Designing a minibinder against ribosome-binding factor A

Target, bacterial ribosome-binding factor A: MSQARASRVADQIQRELALIFQREMKDPRLGLATVSAVEVSSDLQNAKVFMTFLGKDEQEEIDEALEVVRGAAGFLRSQLAKEIRMRSVPSLRFFYDKSIQEGQRMSSLIDEAVSADKKNNS

Starting binder: MSRAERIRELRRGVARWSRYNNKRIRRLREWLRSGLYSEEDRRLMRRFIRATQARIAYLNRAIEELEQ

The predicted pose of the binder on its target:
Amino acid sequence: MSQARASRVADQIQRELALIFQREMKDPRLGLATVSAVEVSSDLQNAKVFMTFLGKDEQEEIDEALEVVRGAAGFLRSQLAKEIRMRSVPSLRFFYDKSIQEGQRMSSLIDEAVSADKKNNS
Amino acid sequence: MSRAERIRELRRGVARWSRYNNKRIRRLREWLRSGLYSEEDRRLMRRFIRATQARIAYLNRAIEELEQ
Repeated sequence: MSQARASRVADQIQRELALIFQREMKDPRLGLATVSAVEVSSDLQNAKVFMTFLGKDEQEEIDEALEVVRGAAGFLRSQLAKEIRMRSVPSLRFFYDKSIQEGQRMSSLIDEAVSADKKNNS
Repeated sequence: MSRAERIRELRRGVARWSRYNNKRIRRLREWLRSGLYSEEDRRLMRRFIRATQARIAYLNRAIEELEQ
């Protein structure tokens, strides 16, 4: 029951934050800030928000964008409170979504394994 | 770690990564349909979706080849 509610709240936060970023956050350092995933604690007090910044390719740009978002955490929570009917809106913590890097890493590992198989089979 | 164990570990990682990114792609497609984003932003979203789908397909095919 509480896991289902946490999931619903997470989905709602993801949708609302995207609208808030699109409408309210005009900082050019953000690029196209997207919310990749949200994880809400079972007690509904905390939310982990995983960010991707489409259009930002350099690590320095990504770090800068993430710091802009983190500096706006209170503002973002305040904006969420206007849209979400909850007694207490979860506190927000922002993280960079590393799945792009993880995908690249897996590709490299598989390429190495395929290459090793071809040498053994030649 | 044996070759077979390494491949099983890779398969599990690919499966988790693929599930995560299929969910992300689904969300991005909803946002593309929303009409709220500029054409430049939508172009970035579409580019990301295409690249990510291509990687999902590649990883799954390559794992199957290693297991044969």

All structures here are predicted, and each binding outcome is computed from their interfaces rather than measured.

1. Problem: The starting binder is the first template, meaning the best design so far. What does Arg24→Gly in its first helix do? Solution: The variant ranks worse and is set aside. Arg24 lies against target Ser36, forms a salt bridge with target Asp97 and hydrogen-bonds to target Ser99. Glycine keeps none of this, which probably explains the loss, and its flexibility may also weaken the helix.

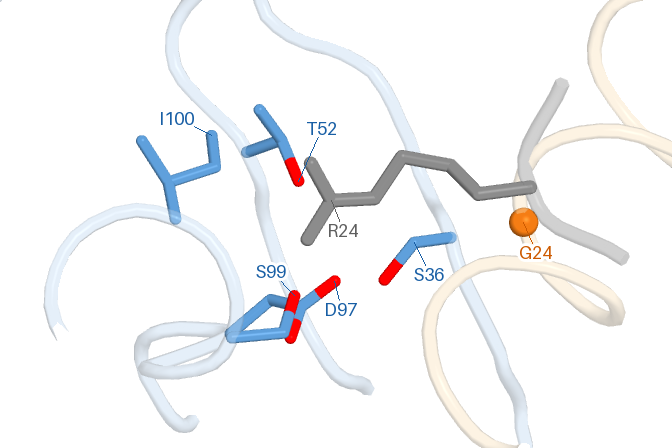
Arg24→Gly near target Ser36, Asp97 and Ser99, with the old side chain gray, the new residue orange and the target's residues blue. Each close-up shows one of several predicted models, with close polar atoms joined by dashes; a bond that most other predictions lack is treated as absent in the text.

2. Problem: How does the binder fare with Asn21→Arg and Arg27→Met in helix 1, plus Tyr37→Ala in the loop? Solution: It comes out far behind in the prediction, so the template stays. In the template, Asn21 only grazes target Ser99, Arg27 pairs with target Asp11 and hydrogen-bonds to target Gln14, and Tyr37 covers target Gln22 and Leu32. The variant cannot be placed reliably on the target. Losing a charge and a ring may matter, but no single replacement can be blamed.

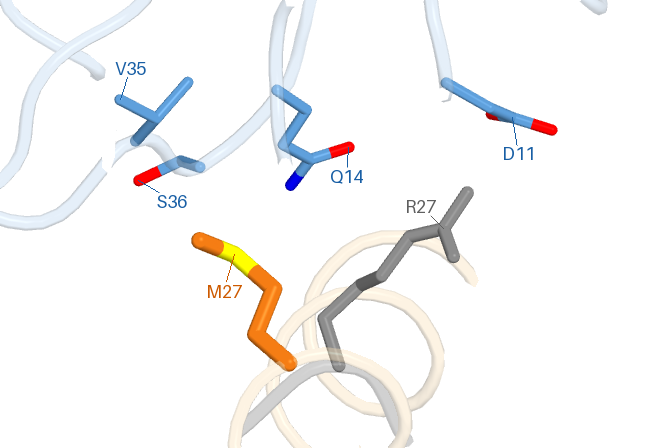
Arg27→Met, laid onto the template's pose, beside target Asp11, Gln14, Val35 and Ser36.

3. Problem: What follows from Leu36→Tyr in the binder's loop? Solution: Predicted affinity is about the same, and the template keeps leucine. Both residues hydrogen-bond to target Gln22 through their backbone, which requires no particular side chain. The ring also reaches target Leu19, with no evident benefit.

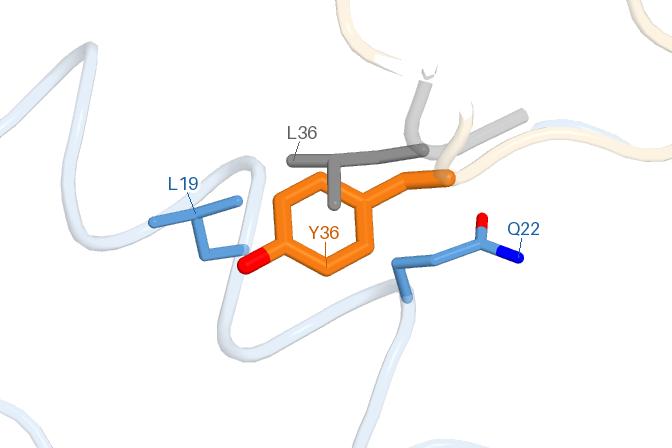
Leu36→Tyr with target Leu19 and Gln22.

4. Problem: What happens when helix 2 takes Asp41→Asn, Met45→Ile and Phe48→Trp? Solution: The variant ranks about level and is not adopted. Binder positions 41 and 45 still meet target Leu32, while tryptophan keeps phenylalanine's contact with target Leu54 but not with target Ile100. Elsewhere, binder Ala62 settles against target Ile110, and hydrogen bonds to target Ser99 and Gln22 disappear. Gains and losses may roughly cancel.

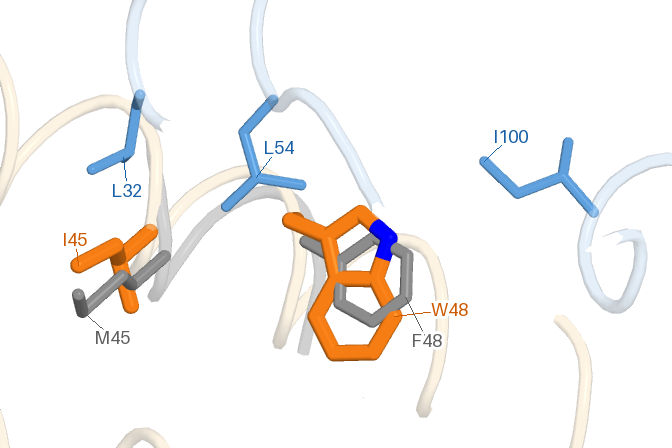
Met45→Ile and Phe48→Trp near target Leu32, Leu54 and Ile100.

5. Problem: Where do Trp17→Tyr and Tyr20→Ile in helix 1, with Arg55→Gln in helix 2, leave the binder? Solution: Predicted affinity falls sharply, and the template stands. Trp17 originally hydrogen-bonds to the backbone of target Ser99 and spans target Glu102, Gly103 and Met106. Tyr20 hydrogen-bonds to target Asp97, and Arg55 to target Ser107. Shrinking these side chains together plausibly removes too much interface, but the variant has no trustworthy bound arrangement in which to check.

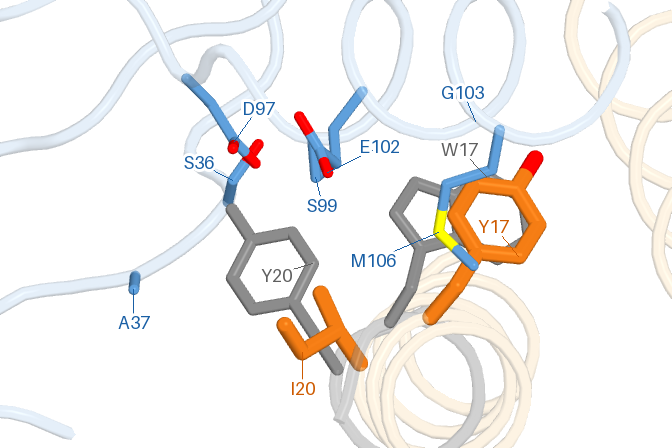
Trp17→Tyr and Tyr20→Ile among target Ala37, Asp97, Ser99, Glu102 and Met106.

6. Problem: What if Tyr20→Ile comes instead with Ile63→Leu and Glu67→Leu in helix 2? Solution: The modelled interaction gets weaker, and nothing is kept. Tyr20 rests on target Ala37, Asp97 and Ser99, whereas isoleucine, shorter and without a hydroxyl, makes no lasting contact. Binder position 63 still meets target Ile110, and position 67 engages nothing steadily either way. Position 20 is thus the likeliest cause, though it is not tested alone.

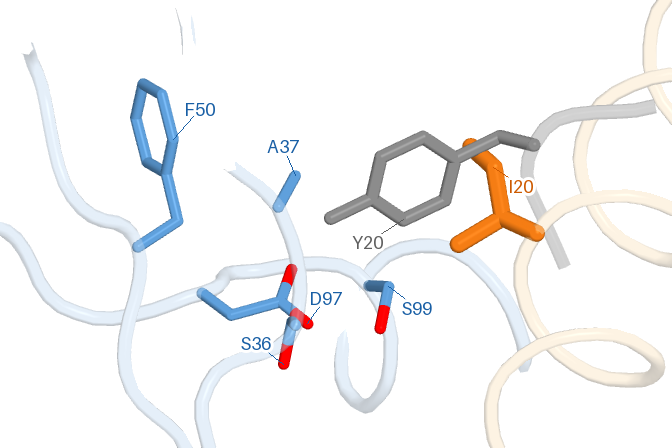
Tyr20→Ile beside target Ala37, Asp97 and Ser99.

7. Problem: What is the effect of Leu10→Phe in helix 1 with Leu44→Phe and Ile63→Phe in helix 2? Solution: This variant ranks worse, leaving the template unchanged. Binder position 10 shifts from target Leu109 to target Met106 and Ile110. Position 44 leaves target Leu54 and Gly55 and merely brushes target Leu32, while position 63 loses target Ile110. The rigid rings may fit poorly where smaller aliphatic side chains sit well.

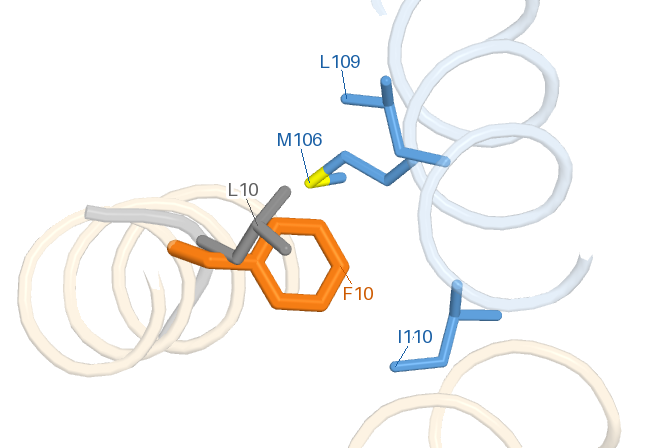
Leu10→Phe with target Met106, Leu109 and Ile110.

8. Problem: How do Arg24→Lys in helix 1 and Asp41→Gln and Leu59→Phe in helix 2 compare with the template? Solution: Predicted affinity rises, and this variant becomes the template. Lysine preserves arginine's salt bridge to target Asp97 and hydrogen bond to target Ser99, and Gln41 stays on target Leu32. Phe59 retains target Met106 and Ser107 and extends to target Ile110, which binder Tyr58 now meets too. Better coverage of this largely nonpolar patch is a plausible reason, although the credit belongs to the set.

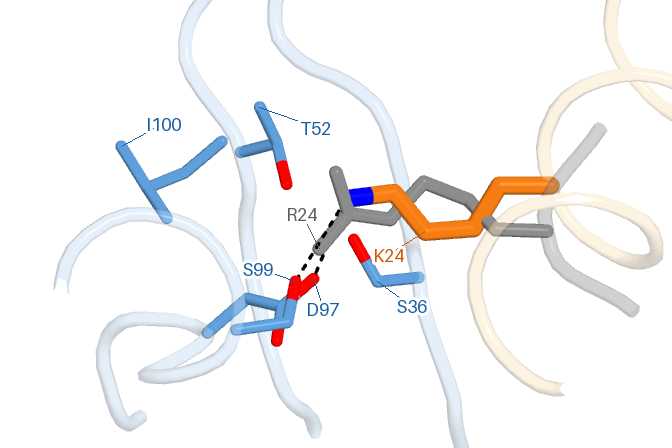
Arg24→Lys near target Ser36, Asp97 and Ser99.

9. Problem: What does Val14→Ala in helix 1 do on its own? Solution: The variant comes out ahead in the prediction, and Ala14 joins the template. Valine presses against target Met106, which alanine only skims. Binder Trp17 also loses that methionine, but Arg27 regains its salt bridge to target Asp11, Arg55 meets target Gly103 and Ile63 meets target Ile110. The smaller, helix-favoring residue may let both binder helices seat better.

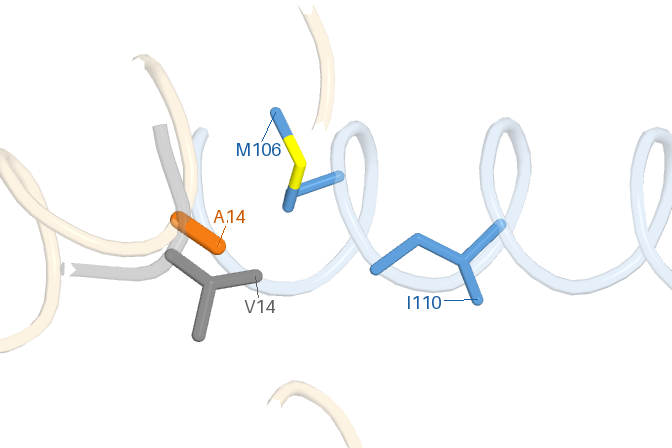
Val14→Ala beside target Met106 and Ile110.

10. Problem: What comes of Arg3→Lys in helix 1 with Met45→Arg and Leu66→Phe in helix 2? Solution: The modelled interaction gets much weaker, and the variant is dropped. Lys3 keeps the salt bridge to target Asp117, and Phe66, like leucine, lies on target Ala113, Val114 and Asp117. Arg45 trades contact with target Leu32 for a hydrogen bond to target Thr34, while binder Tyr37 and Leu44 lose target Leu32 and Leu54, respectively. A charge may disturb this hydrophobic patch, but the contacts do not fully explain so large a fall.

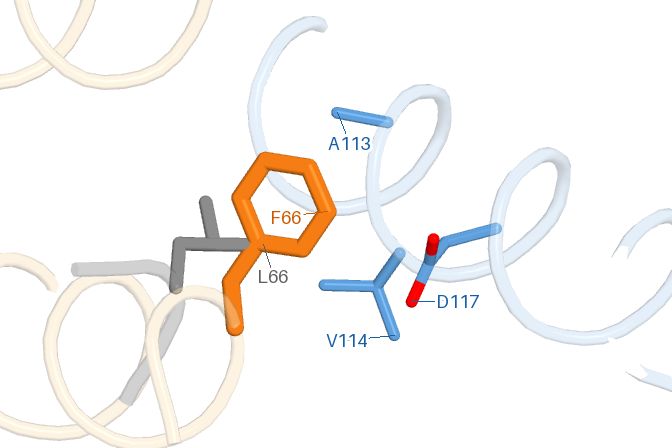
Leu66→Phe with target Ala113, Val114 and Asp117.

11. Problem: How does the binder respond to Tyr20→Lys and Trp31→Arg in helix 1, plus Phe59→Met in helix 2? Solution: Predicted affinity holds roughly steady, so the template remains. Lys20 gives up tyrosine's contacts for a salt bridge to target Glu102. Arg31 only grazes target Gln14 and Ala18, where tryptophan covers target Ala18 and Leu19, and Met59 retains only target Ile110. The new salt bridge and a hydrogen bond from binder Asn21 to target Ser99 may offset the lost packing.

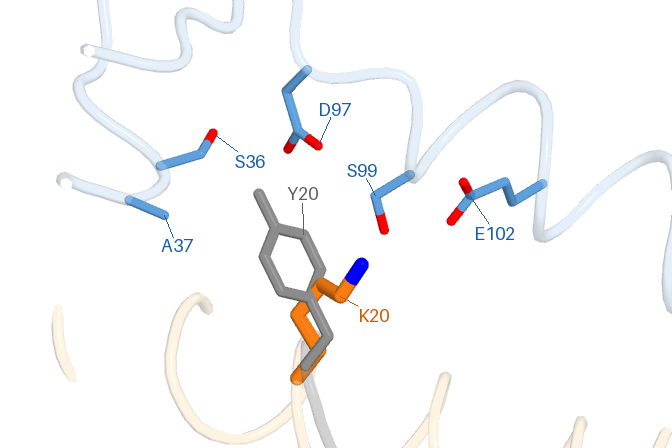
Tyr20→Lys among target Ala37, Asp97, Ser99 and Glu102.

12. Problem: What do Tyr58→His, Ala62→Gly and Ile63→Leu do together in helix 2? Solution: The variant ranks better and is the new template. Histidine keeps tyrosine's hydrogen bond to target Asp111 but leans on target Ser107 instead of Ile110. Position 62 still lightly touches target Ile110 and Val114, and Leu63 stays on target Ile110. Binder Glu65 now reaches target Val114, though Arg27 loses its salt bridge. Less bulk may improve the fit between binder and target helices, but the individual contributions are unknown.

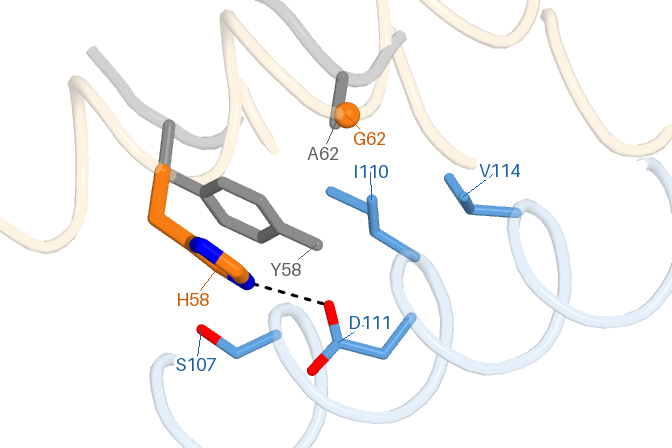
Tyr58→His and Ala62→Gly near target Ser107, Ile110, Asp111 and Val114.

13. Problem: How does Phe48→Ile in helix 2 turn out? Solution: Predicted affinity falls, so Phe48 stays. Either side chain touches target Leu54, but binder Leu44 loses target Gly55. Binder Arg27 recovers its salt bridge to target Asp11 while nearing the like charge of target Arg15. A broad ring may suit position 48, consistent with the tolerated tryptophan in variant 4, though the contacts give no clear cause.

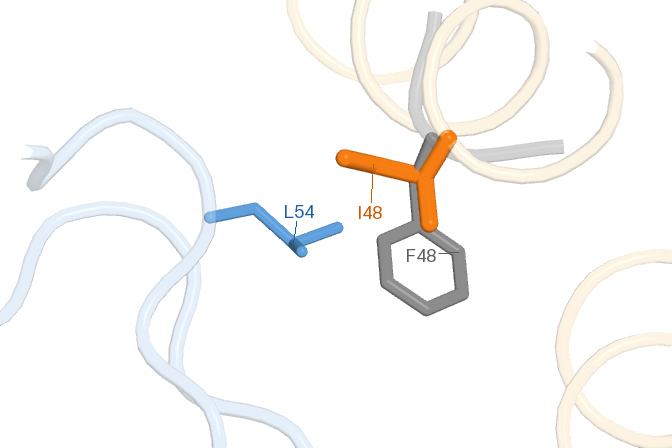
Phe48→Ile beside target Leu54.

14. Problem: What changes with Leu44→Met in helix 2? Solution: The modelled interaction is essentially unchanged, and the template retains leucine. Methionine keeps the contact with target Leu54 and lets go of target Gly55. A flexible nonpolar chain of similar size seems an adequate substitute here.

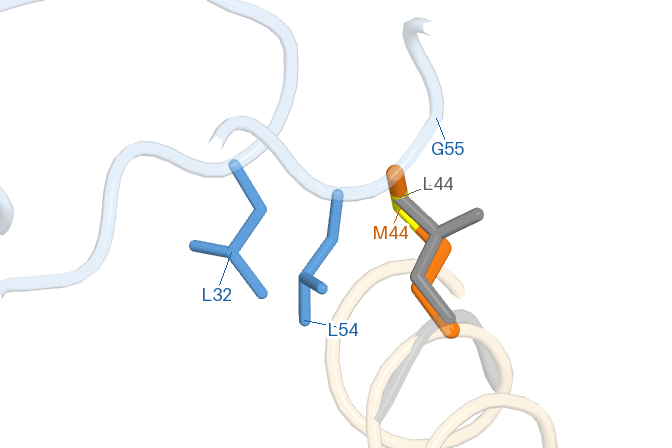
Leu44→Met with target Leu32, Leu54 and Gly55.

15. Problem: What results from Lys24→Arg in helix 1, Leu36→Tyr in the loop and His58→Asp in helix 2? Solution: The variant comes out behind in the prediction and is not kept. Arg24 holds target Asp97 but loses target Ser36 and Ser99, and Tyr36 touches target Gln22 without the backbone hydrogen bond. Asp58 loses histidine's contacts with target Ser107 and Asp111. Since Arg24 and Tyr36 are tolerated earlier, repulsion between Asp58 and target Asp111 is a reasonable but unproven explanation.

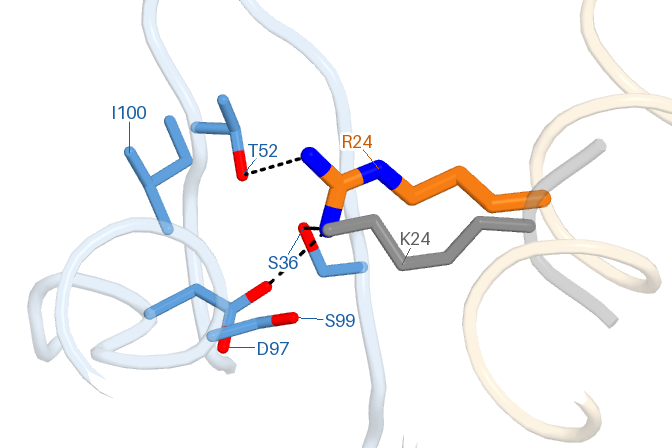
Lys24→Arg near target Ser36, Asp97 and Ser99.

16. Problem: How does Arg27→Lys in helix 1 fare alongside Arg55→Ala and Leu66→Ile in helix 2? Solution: The combination ranks worse, and the template stands. Lys27 still touches target Gln14 but lacks arginine's hydrogen bond to the backbone of target Ser36. Ala55 no longer reaches target Gly103 and Gln104, and Ile66 keeps target Ala113 and Val114 but not Asp117. These losses probably outweigh a new hydrogen bond from binder His58 to target Ser107.

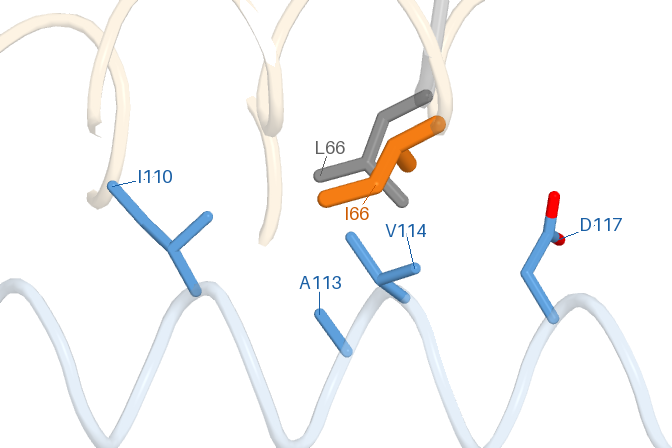
Leu66→Ile beside target Ile110, Ala113, Val114 and Asp117.

The best design overall is variant 12, which ranks far better than the start and has a confidently predicted interface. It carries Val14→Ala, Arg24→Lys, Asp41→Gln, Tyr58→His, Leu59→Phe, Ala62→Gly and Ile63→Leu.

Final binder: MSRAERIRELRRGAARWSRYNNKKIRRLREWLRSGLYSEEQRRLMRRFIRATQARIAHFNRGLEELEQ

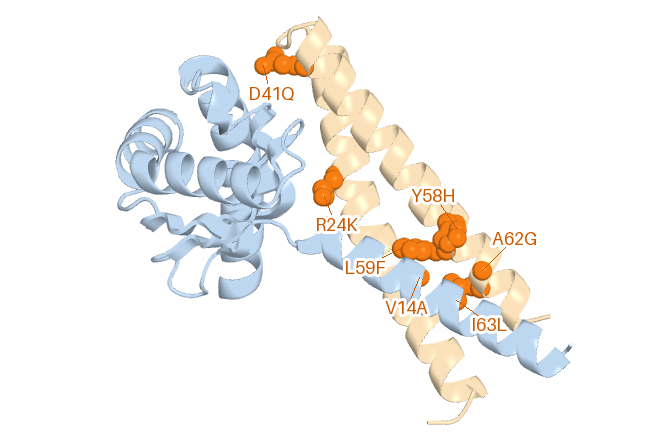
The whole final complex, with the target pale blue, the binder pale orange and the side chains that differ from the start as orange spheres.

Along the target helix from Gly103 to Asp117, the predictions favor close nonpolar packing from binder Leu10, Phe59, Leu63 and Leu66, with small residues at positions 14 and 62. Beside these, they favor a long side chain at binder position 55, a hydrogen-bond partner for target Asp111 at position 58 and a positive charge facing target Asp117 at position 3.

Around target Asp97 and Ser99, the favored binder has a positive side chain at position 24 and rings able to hydrogen-bond at positions 17 and 20, although Lys20 is tolerated in one combination. Binder Arg27 links to target Gln14 and Ser36. Target Leu32 and Leu54 are best matched by the aromatic and nonpolar surfaces of binder Tyr37, Leu44, Met45 and Phe48.

On the evidence of single replacements, the predictions argue against Gly24 and Ile48 in the binder. With less certainty, because each appears only in combinations, they also disfavor Ile20, Arg45, Ala55, Asp58 and phenylalanines placed together at positions 10, 44 and 63.